Biochemist: The target is an EthD domain-containing protein from Pedobacter hartonius: MIKFSFLIQRLPGMSFQDFVNYHKNKHAPLFTSIPEAEQYVRKYIVTHVIEAEGFPKPAYDAITEIWFESFKDFHKFFATETISKKCILMKAILLT

The starting nanobody, numbered sequentially, is: QVQLQESGGGLVQAGGSLRLSCAASGYPVSLLDVGWYRQAPGKEREFVAAILPGDYLNYADSVKGRFTISRDNAKNTVYLQMNSLKPEDTAVYYCAAKHWLFSSRVYWGQGTQVTVSS

Structure prediction before any mutation:
């Protein structure tokens, strides 16, 4: 079982509150409803980042973590969802 | 890669209407976060409206009730219907898109001029 972690930034000018509401209430249900997600995704976690007093402003708005049974299943999932395989393989952080 | 082309800008009298188009190629527009932005001379680029996957709509307060964003998946195009136009709506309007799952780079169109005369 392998995990992919994705750093998420919202559209420029979108408020953080609107982004969080969208991400929780529309984006996450939409992602989990696609056939490829049911077939290949084993676990899906979204963590929204908040500012903490005394720490630097976060560089991203959320972390999306997606678990697959294997690297082959990861490739099959993203081959059908238009994310460049080259971009994913070069920039993805693999945590198992 | 995603490419975006804006069209539909022009000169219109105050109180008039225009419809802007943002034609996308290289990726299904239904799976892009798409936004409209505008920049007036000497001002910073500002957010106008967005349509996100699952038909989530977001508007700047200054355009609520006057502007409507929509998507036509068959034409792979996003529209901005601008009604009750005011001189302060005069700007270059830009379409922008990013991938719905990842923090990809933001793809920008070249812009279309909207001029509202009093």
């Amino acid at each position: 079982m392998i995990k992919f972690s994705f750093l998420i930034q919202r559209l420029p000018g979108m408020s953080f509150q609107d982004f969080v509401n969208y991400h929780k209430n529309k984006h996450a249900p939409l992602f989990t409803s696609i056939p490829e997600a049911e077939q290949y995704v084993r676990k899906y976690i979204v963590t929204h980042v908040i500012e903490a007093e005394g720490f630097p402003k976060p560089a991203y708005d959320a972390i999306t973590e997606i678990w697959f049974e294997s690297f082959k299943d990861f490739h099959k999932f993203f081959a059908t969802e238009t994310i460049s395989k080259k971009c994913i393989l070069m920039k993805a952080i693999l945590l198992t | 890669q995603v490419q975006l082309q804006e069209s539909g800008g022009g000169l219109v009298q105050a109180g008039g209407s225009l419809r802007l188009s943002c034609a996308a190629s290289g990726y299904p527009v239904s799976l892009l976060d798409v936004g409209w932005y505008r920049q007036a001379p000497g001002k910073e680029r500002e957010f106008v409206a967005a349509i996100l996957p699952g038909d989530y709509l977001n508007y700047a307060d200054s355009v609520k009730g006057r502007f409507t964003i929509s998507r036509d998946n068959a034409k792979n195009t996003v529209y901005l219907q601008m009604n009750s136009l005011k001189p302060e709506d005069t700007a270059v309007y830009y379409c922008a898109a990013k991938h719905w799952l990842f923090s990809s780079r933001v793809y920008w169109g070249q812009g279309t001029q909207v001029t509202v005369s009093s």

Structural biologist: All structures and binding changes here are computed predictions, not experimental observations.

Biochemist: How should the nanobody variant with Asp33 to Val and Phe102 to Val rank against the starting design?

Structural biologist: Below it, by prediction. Asp33 in CDR1 originally touches target Leu11, while Phe102 in CDR3 lies against the target's hydrophobic Phe6, Phe78 and Ile88. The variant has no reliable pose, so its contacts cannot explain the loss.

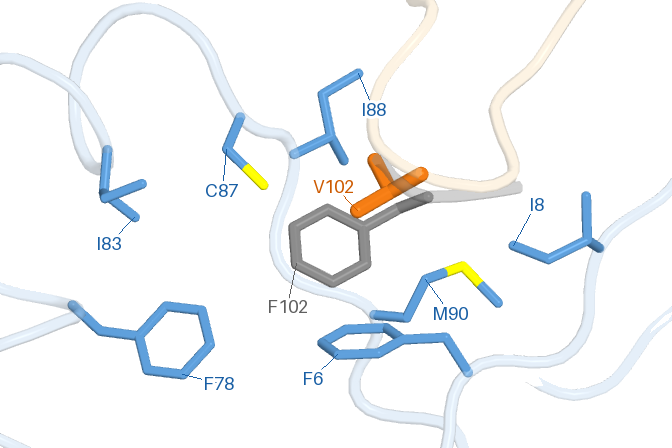
Phe102 to Val near target Phe6, Phe78 and Ile88, with the old side chain gray, the new orange and target residues blue. Here and below, any dashes link polar atoms that lie close in one sampled model; a bond that most other predictions lack is treated as absent in the text.

Biochemist: Asp33 to Phe with Tyr56 to Trp: tighter, looser or the same?

Structural biologist: Predicted looser. Tyr56 in CDR2 normally rests against target Tyr22. Both replacements add bulk at existing contacts, but the placement becomes too uncertain to blame either.

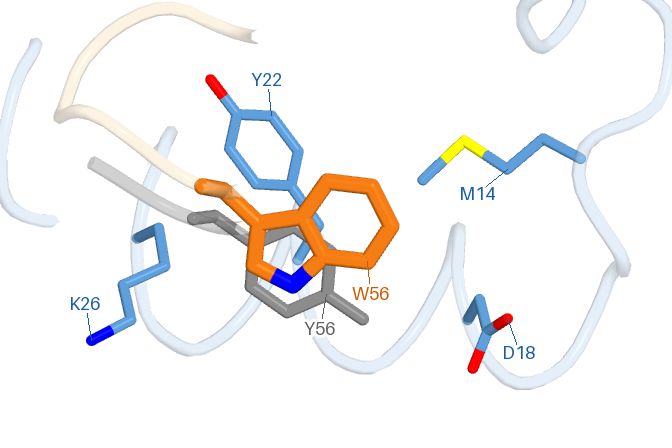
Tyr56 to Trp beside target Tyr22 and Lys26.

Biochemist: Is Pro53 to Tyr beneficial, detrimental or neutral?

Structural biologist: Beneficial in the model, and this becomes the running best. The CDR2 position keeps its backbone hydrogen bond to target Tyr22, and the larger ring reaches target Leu30, which binder Trp100 releases. Binder Leu52 also gains target Leu11. Covering more nonpolar surface probably helps.

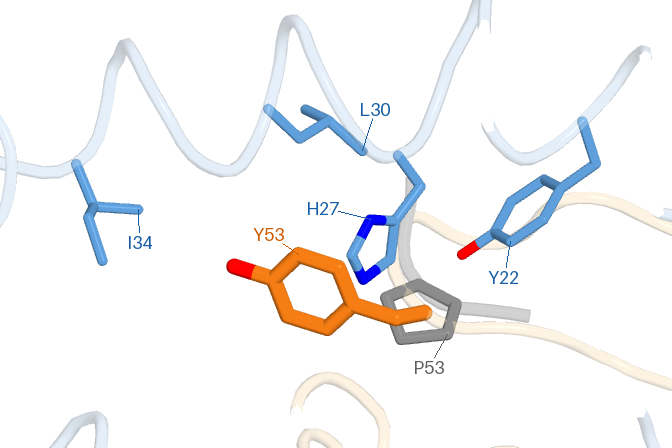
Pro53 to Tyr near target Tyr22, His27 and Leu30.

Biochemist: What comes of Lys98 to Asn with Val106 to Asp?

Structural biologist: Decline, as predicted. In CDR3, Lys98 hydrogen-bonds to the target's Gln9 backbone and touches its Leu11, while Val106 meets its Pro12. Neither replacement holds a contact, and new hydrogen bonds elsewhere do not compensate. Short polar groups seem poorly suited to this greasy loop surface.

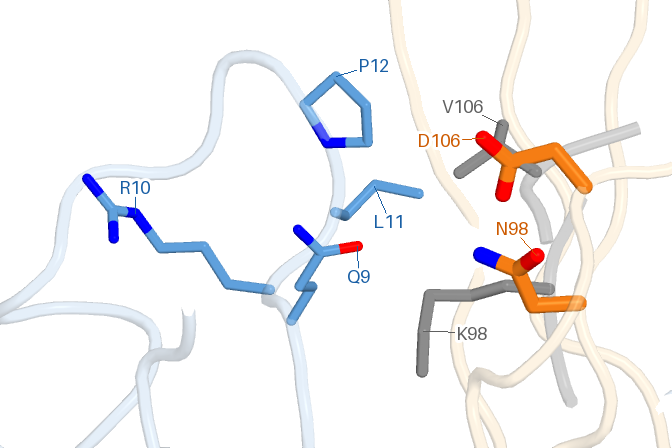
Lys98 to Asn and Val106 to Asp beside target Gln9, Leu11 and Pro12.

Biochemist: Where does Leu31 to Tyr with Tyr53 to Ile rank against the running best?

Structural biologist: Far below it in predicted binding. Leu31 in CDR1 only grazes target Thr82 and Lys85, whereas Tyr53 covers target Leu30. Losing that ring may matter, but there is no trustworthy pose to check.

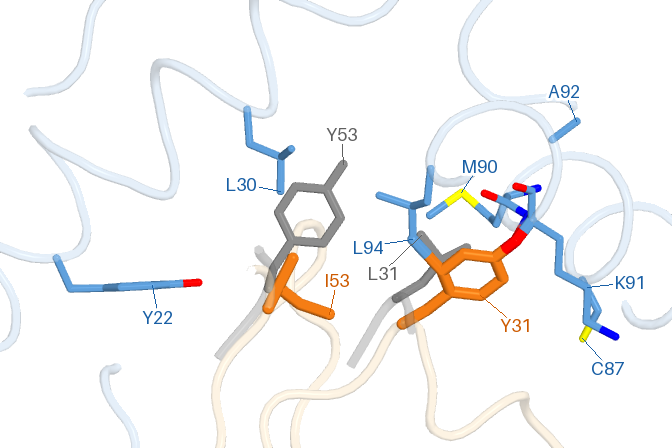
Tyr53 to Ile and Leu31 to Tyr, with target Tyr22, Leu30 and Met90.

Biochemist: Your verdict on Tyr27 to Asn, Lys98 to Phe, Ser103 to Gly and Arg105 to Lys?

Structural biologist: Much looser, the model says. Position 27 in CDR1 gives up target Ile88, and position 103 in CDR3 loses its hydrogen bond to the target's Leu7 backbone. Phe98 touches target Leu11 and Pro12 but cannot donate lysine's hydrogen bond. Position 105 stays unengaged. Any of those losses could contribute.

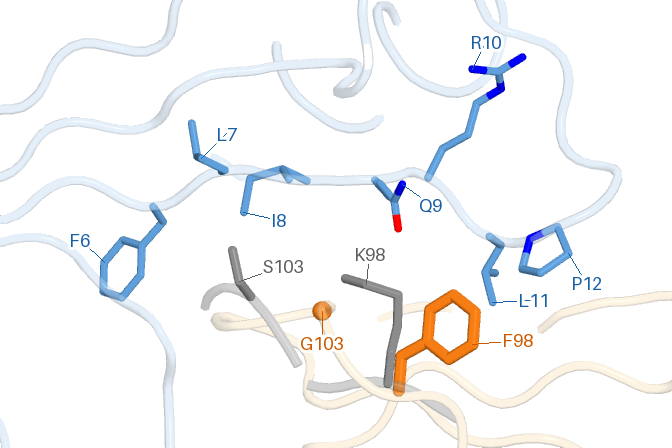
Lys98 to Phe and Ser103 to Gly along target Leu7, Gln9, Leu11 and Pro12.

Biochemist: Which label fits Phe102 to Val with Arg105 to Thr?

Structural biologist: Roughly neutral by prediction, so the running best stands. Val102 keeps target Phe6 and Phe78 while losing Met90, and Thr105 adds a hydrogen bond to target Lys91. A smaller hydrophobe appears adequate, which casts suspicion on Asp33 to Val in the first variant, although the backgrounds differ.

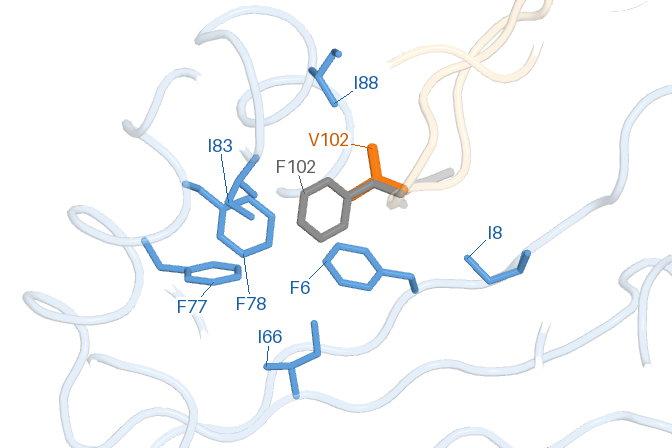
Phe102 to Val near target Phe6 and Phe78.

Biochemist: What is the consequence of Gly35 to Tyr with Trp100 to Thr?

Structural biologist: A steep predicted decline. Gly35 sits just within reach of target Leu11, and Trp100 in CDR3 lies against target His27 and Phe31. Crowding at the first site or lost aromatic surface at the second is plausible, but the variant cannot be placed dependably.

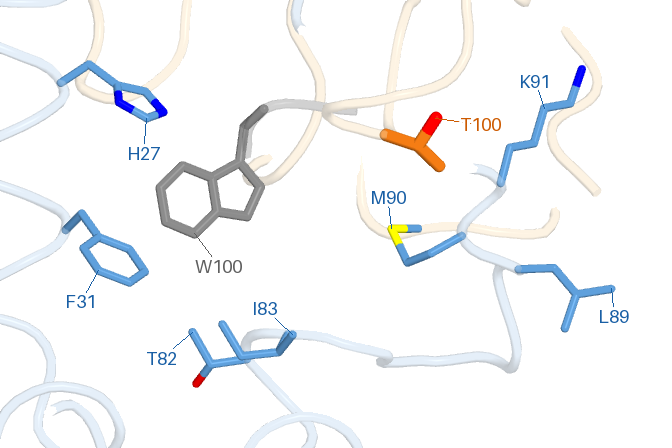
Trp100 to Thr, laid onto the earlier design's pose, near target His27 and Phe31.

Biochemist: How does Gly26 to Ser rank?

Structural biologist: About level with the running best in the prediction, and it is not kept. This CDR1 glycine merely brushes target Lys86, and serine makes no lasting contact, so little seems at stake.

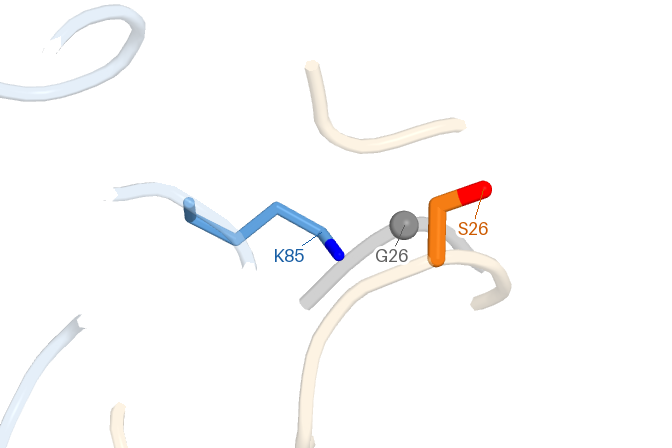
Gly26 to Ser with target Lys85.

Biochemist: Tighter, looser or the same with Leu31 to Met, Tyr53 to Pro, Ser103 to Gly and Val106 to Ile?

Structural biologist: Looser, as computed. Restoring proline surrenders target Leu30 to binder Trp100, and binder Leu52 loses target Leu11, reversing the earlier gain. Gly103 drops the hydrogen bond to target Leu7, Met31 holds nothing, and Ile106 keeps target Pro12. The reversal probably contributes, though it is not isolated.

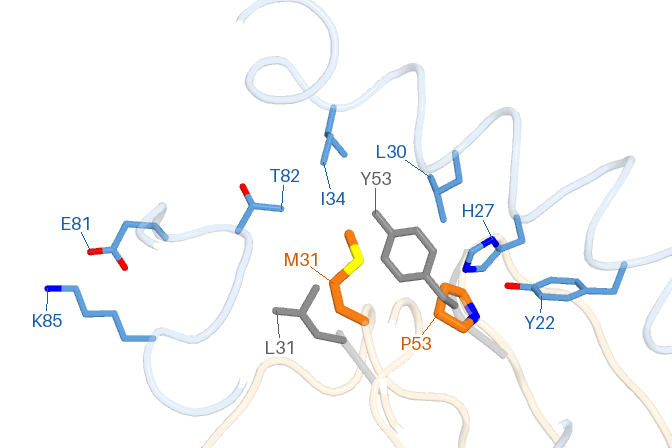
Tyr53 to Pro and Leu31 to Met near target Tyr22, Leu30 and Thr82.

Biochemist: How would you label Asn58 to Leu with Leu101 to Tyr?

Structural biologist: Predicted detrimental. Leu58 in CDR2 touches target Met14 and Asp18, but forfeits asparagine's hydrogen bond to that aspartate. Tyr101 in CDR3 keeps target Phe31 and adds Phe6, while binder Asp33 and Leu52 both lose target Leu11. The added nonpolar contact apparently fails to repay those losses.

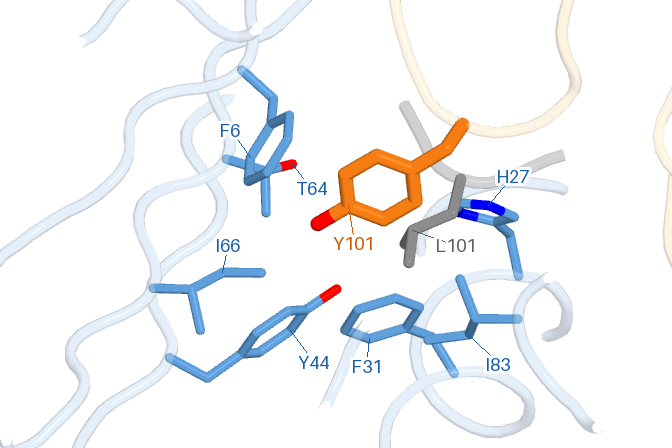
Leu101 to Tyr near target Phe6, Phe31 and Ile66.

Biochemist: And the effect of Leu31 to Asp with Gly35 to Met?

Structural biologist: A large computed decline, with no convincing pose. Both original residues only skim the target, position 31 at Thr82 and Lys85, position 35 at Leu11. Both variants that enlarge Gly35 fare badly, hinting at limited room, though neither changes it alone.

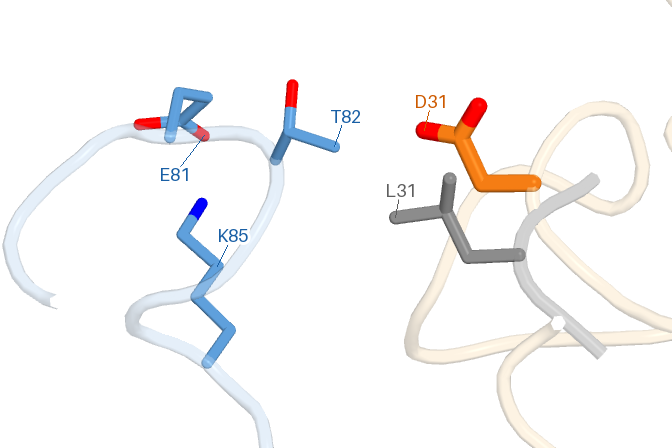
Leu31 to Asp near target Glu81, Thr82 and Lys85.

Biochemist: Where does Leu31 to Gln fall?

Structural biologist: Roughly level in predicted binding, so leucine stays. Glutamine settles against target Thr82, which leucine only grazes, without clear benefit. This peripheral site seems to tolerate an uncharged polar group.

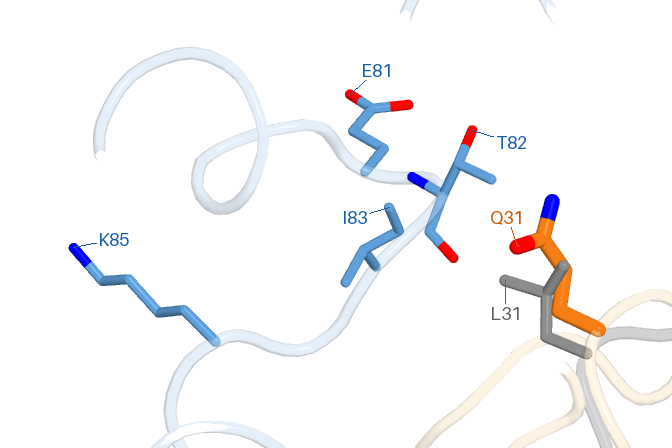
Leu31 to Gln beside target Thr82 and Lys85.

Biochemist: What is the verdict on Tyr56 to Phe with Ser103 to Pro?

Structural biologist: Predicted tighter, and both mutations join the running best. Phe56 retains target Tyr22 and Lys26, so the hydroxyl looks dispensable. Pro103 trades the hydrogen bond to target Leu7 for nonpolar contact with Phe6 and Ile8 on the same strand, and binder Phe102 gains target Ser84. Proline may also stiffen CDR3, though the credit cannot be divided.

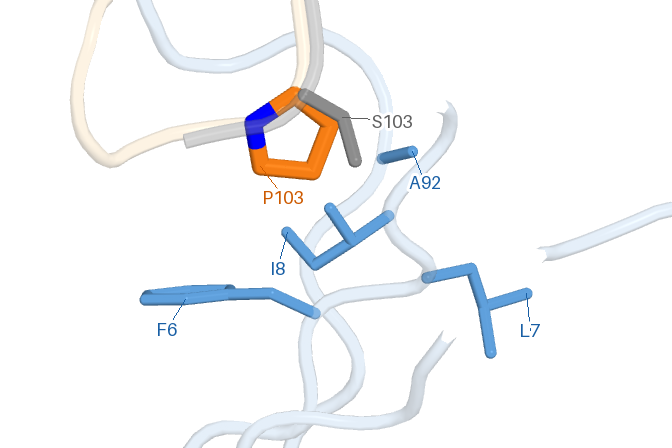
Ser103 to Pro against target Phe6, Leu7 and Ile8.

Biochemist: Beneficial, detrimental or neutral for Tyr27 to Phe with Trp100 to Phe?

Structural biologist: Detrimental, by prediction. Phe27 shifts from target Ile88 to Lys86. Phe100 keeps the backbone hydrogen bond to target His27, but loses tryptophan's packing against His27 and Phe31. Binder Pro103 also releases target Ile8, suggesting that CDR3 sits less snugly despite gains elsewhere.

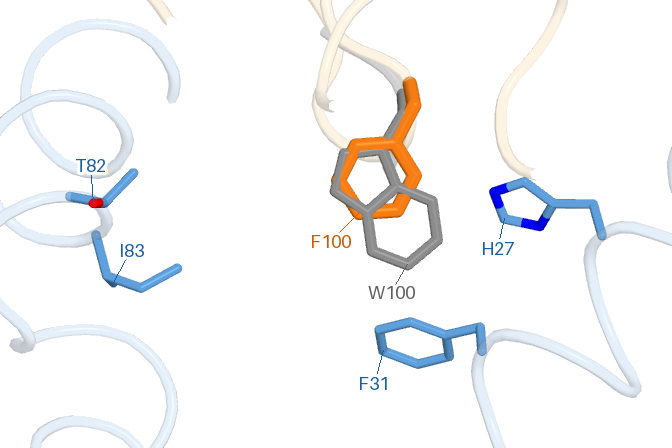
Trp100 to Phe near target His27 and Phe31.

Biochemist: What follows from Lys98 to Tyr, Leu101 to Asp, Ser104 to Gly and Tyr107 to Val?

Structural biologist: A sharp predicted decline, and the pose is unresolved. Lys98 ordinarily touches target Leu11, while Ser104 and Tyr107 hardly reach target Ile88. Leu101 nestles against target Phe31 and Ile83, where burying a charge would be costly, making aspartate a likely but unproven culprit.

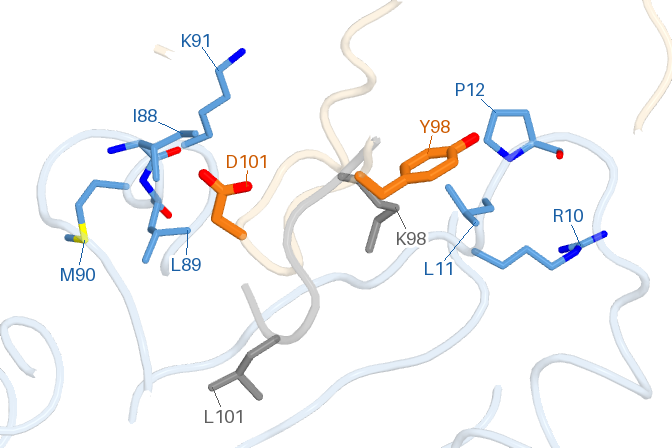
Leu101 to Asp and Lys98 to Tyr, laid onto the earlier design's pose, with target Leu11, Pro12 and Ile88.

Biochemist: How does Gly54 to Val with Pro103 to Trp compare with the running best?

Structural biologist: Far below it in the model. Gly54 in CDR2 lies at the edge of target Leu30, and Pro103 fits against target Phe6 and Ile8. Either enlargement might crowd the interface, but without a credible pose that is conjecture.

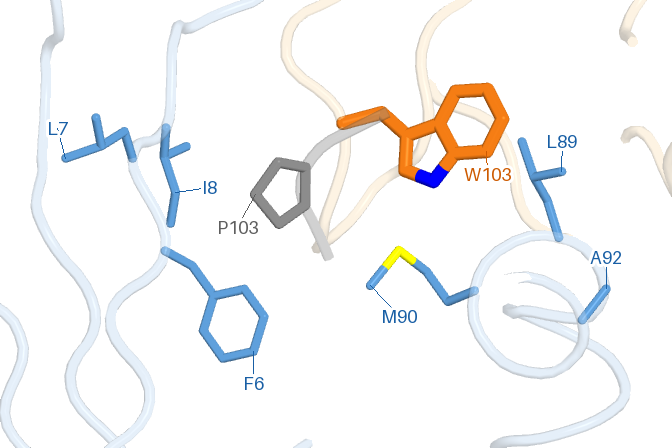
Pro103 to Trp near target Phe6 and Ile8.

Biochemist: Trp100 to Phe alone: tighter, looser or the same?

Structural biologist: Predicted looser. The smaller ring touches target His27, but loses Phe31 and the backbone hydrogen bond. Binder Phe102 and Pro103 let go of target Ser84 and Ile8, respectively. Despite gains elsewhere, phenylalanine seems to fill this site less well with these neighbors.

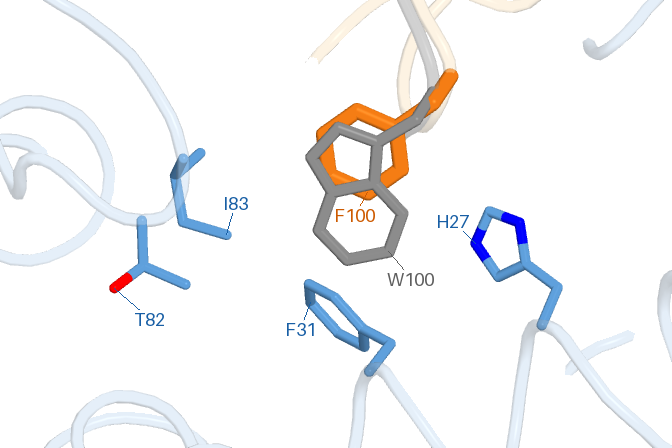
Trp100 to Phe with target His27, Phe31 and Ile83.

Biochemist: Which label suits Tyr27 to Phe, Trp100 to Phe, Phe102 to Val and Val106 to Leu?

Structural biologist: Beneficial, as modelled, and all are kept. Phe100 now holds the backbone hydrogen bond to target His27 and contacts His27, Phe31 and Ile83. Val102 retains target Phe6 and Phe78, Leu106 retains Pro12, and Phe27 moves to Ser84. Binder Leu101 also gains target Phe78. Since the first two mutations lose ground as a pair, Val102, Leu106 or both seem to change their context, perhaps letting CDR3 settle more closely.

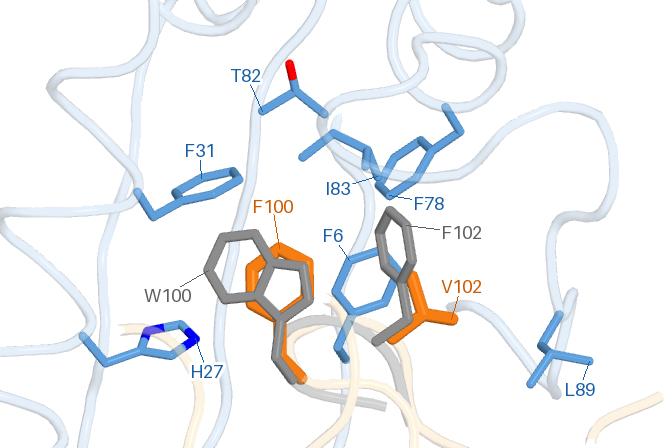
Phe102 to Val and Trp100 to Phe among target Phe6, His27, Phe31 and Phe78.

Biochemist: Which design is best overall?

Structural biologist: That last variant, predicted to bind far better than the start, with moderate confidence in its interface: QVQLQESGGGLVQAGGSLRLSCAASGFPVSLLDVGWYRQAPGKEREFVAAILYGDFLNYADSVKGRFTISRDNAKNTVYLQMNSLKPEDTAVYYCAAKHFLVPSRLYWGQGTQVTVSS

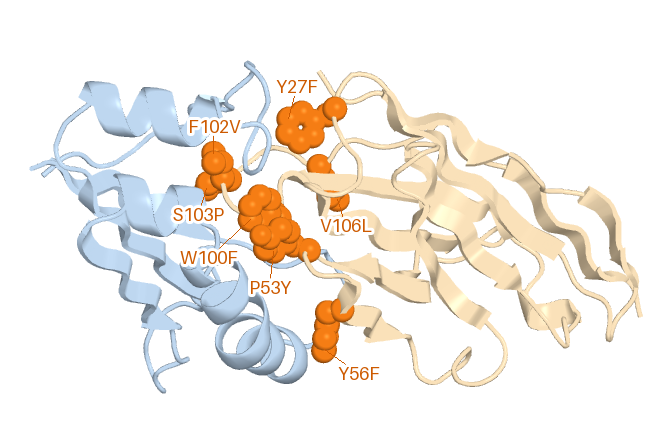
The final complex, with the target pale blue, the binder pale orange and side chains that differ from the start as orange spheres.

Biochemist: So what does this target want from a binder?

Structural biologist: The predictions favor a hydrophobic CDR3 fitted as a unit. Binder Phe100, Leu101, Val102 and Pro103 cover target Phe6, Ile8, His27, Phe31, Ile66, Phe78 and Ile83. Position 100 suits an aromatic ring whose best size depends on its neighbors. In CDR2, aromatics at 53 and 56 suit the target surface around Tyr22, Lys26 and Leu30, with Tyr53 the only gain shown in isolation.

The target's loop from Gln9 to Met14 is held by binder Asp33, Tyr37, Phe47, Leu52, Lys98 and an aliphatic residue at 106. The models favor keeping the hydrogen bonds from Lys98 to the target's Gln9 backbone and from Asn58 to its Asp18.

On the weaker evidence of combined mutations, they disfavor replacing binder Asp33 with a hydrophobe, adding bulk at Gly35 or Gly54, putting glycine or tryptophan at 103, and placing a negative charge at 101 or 106.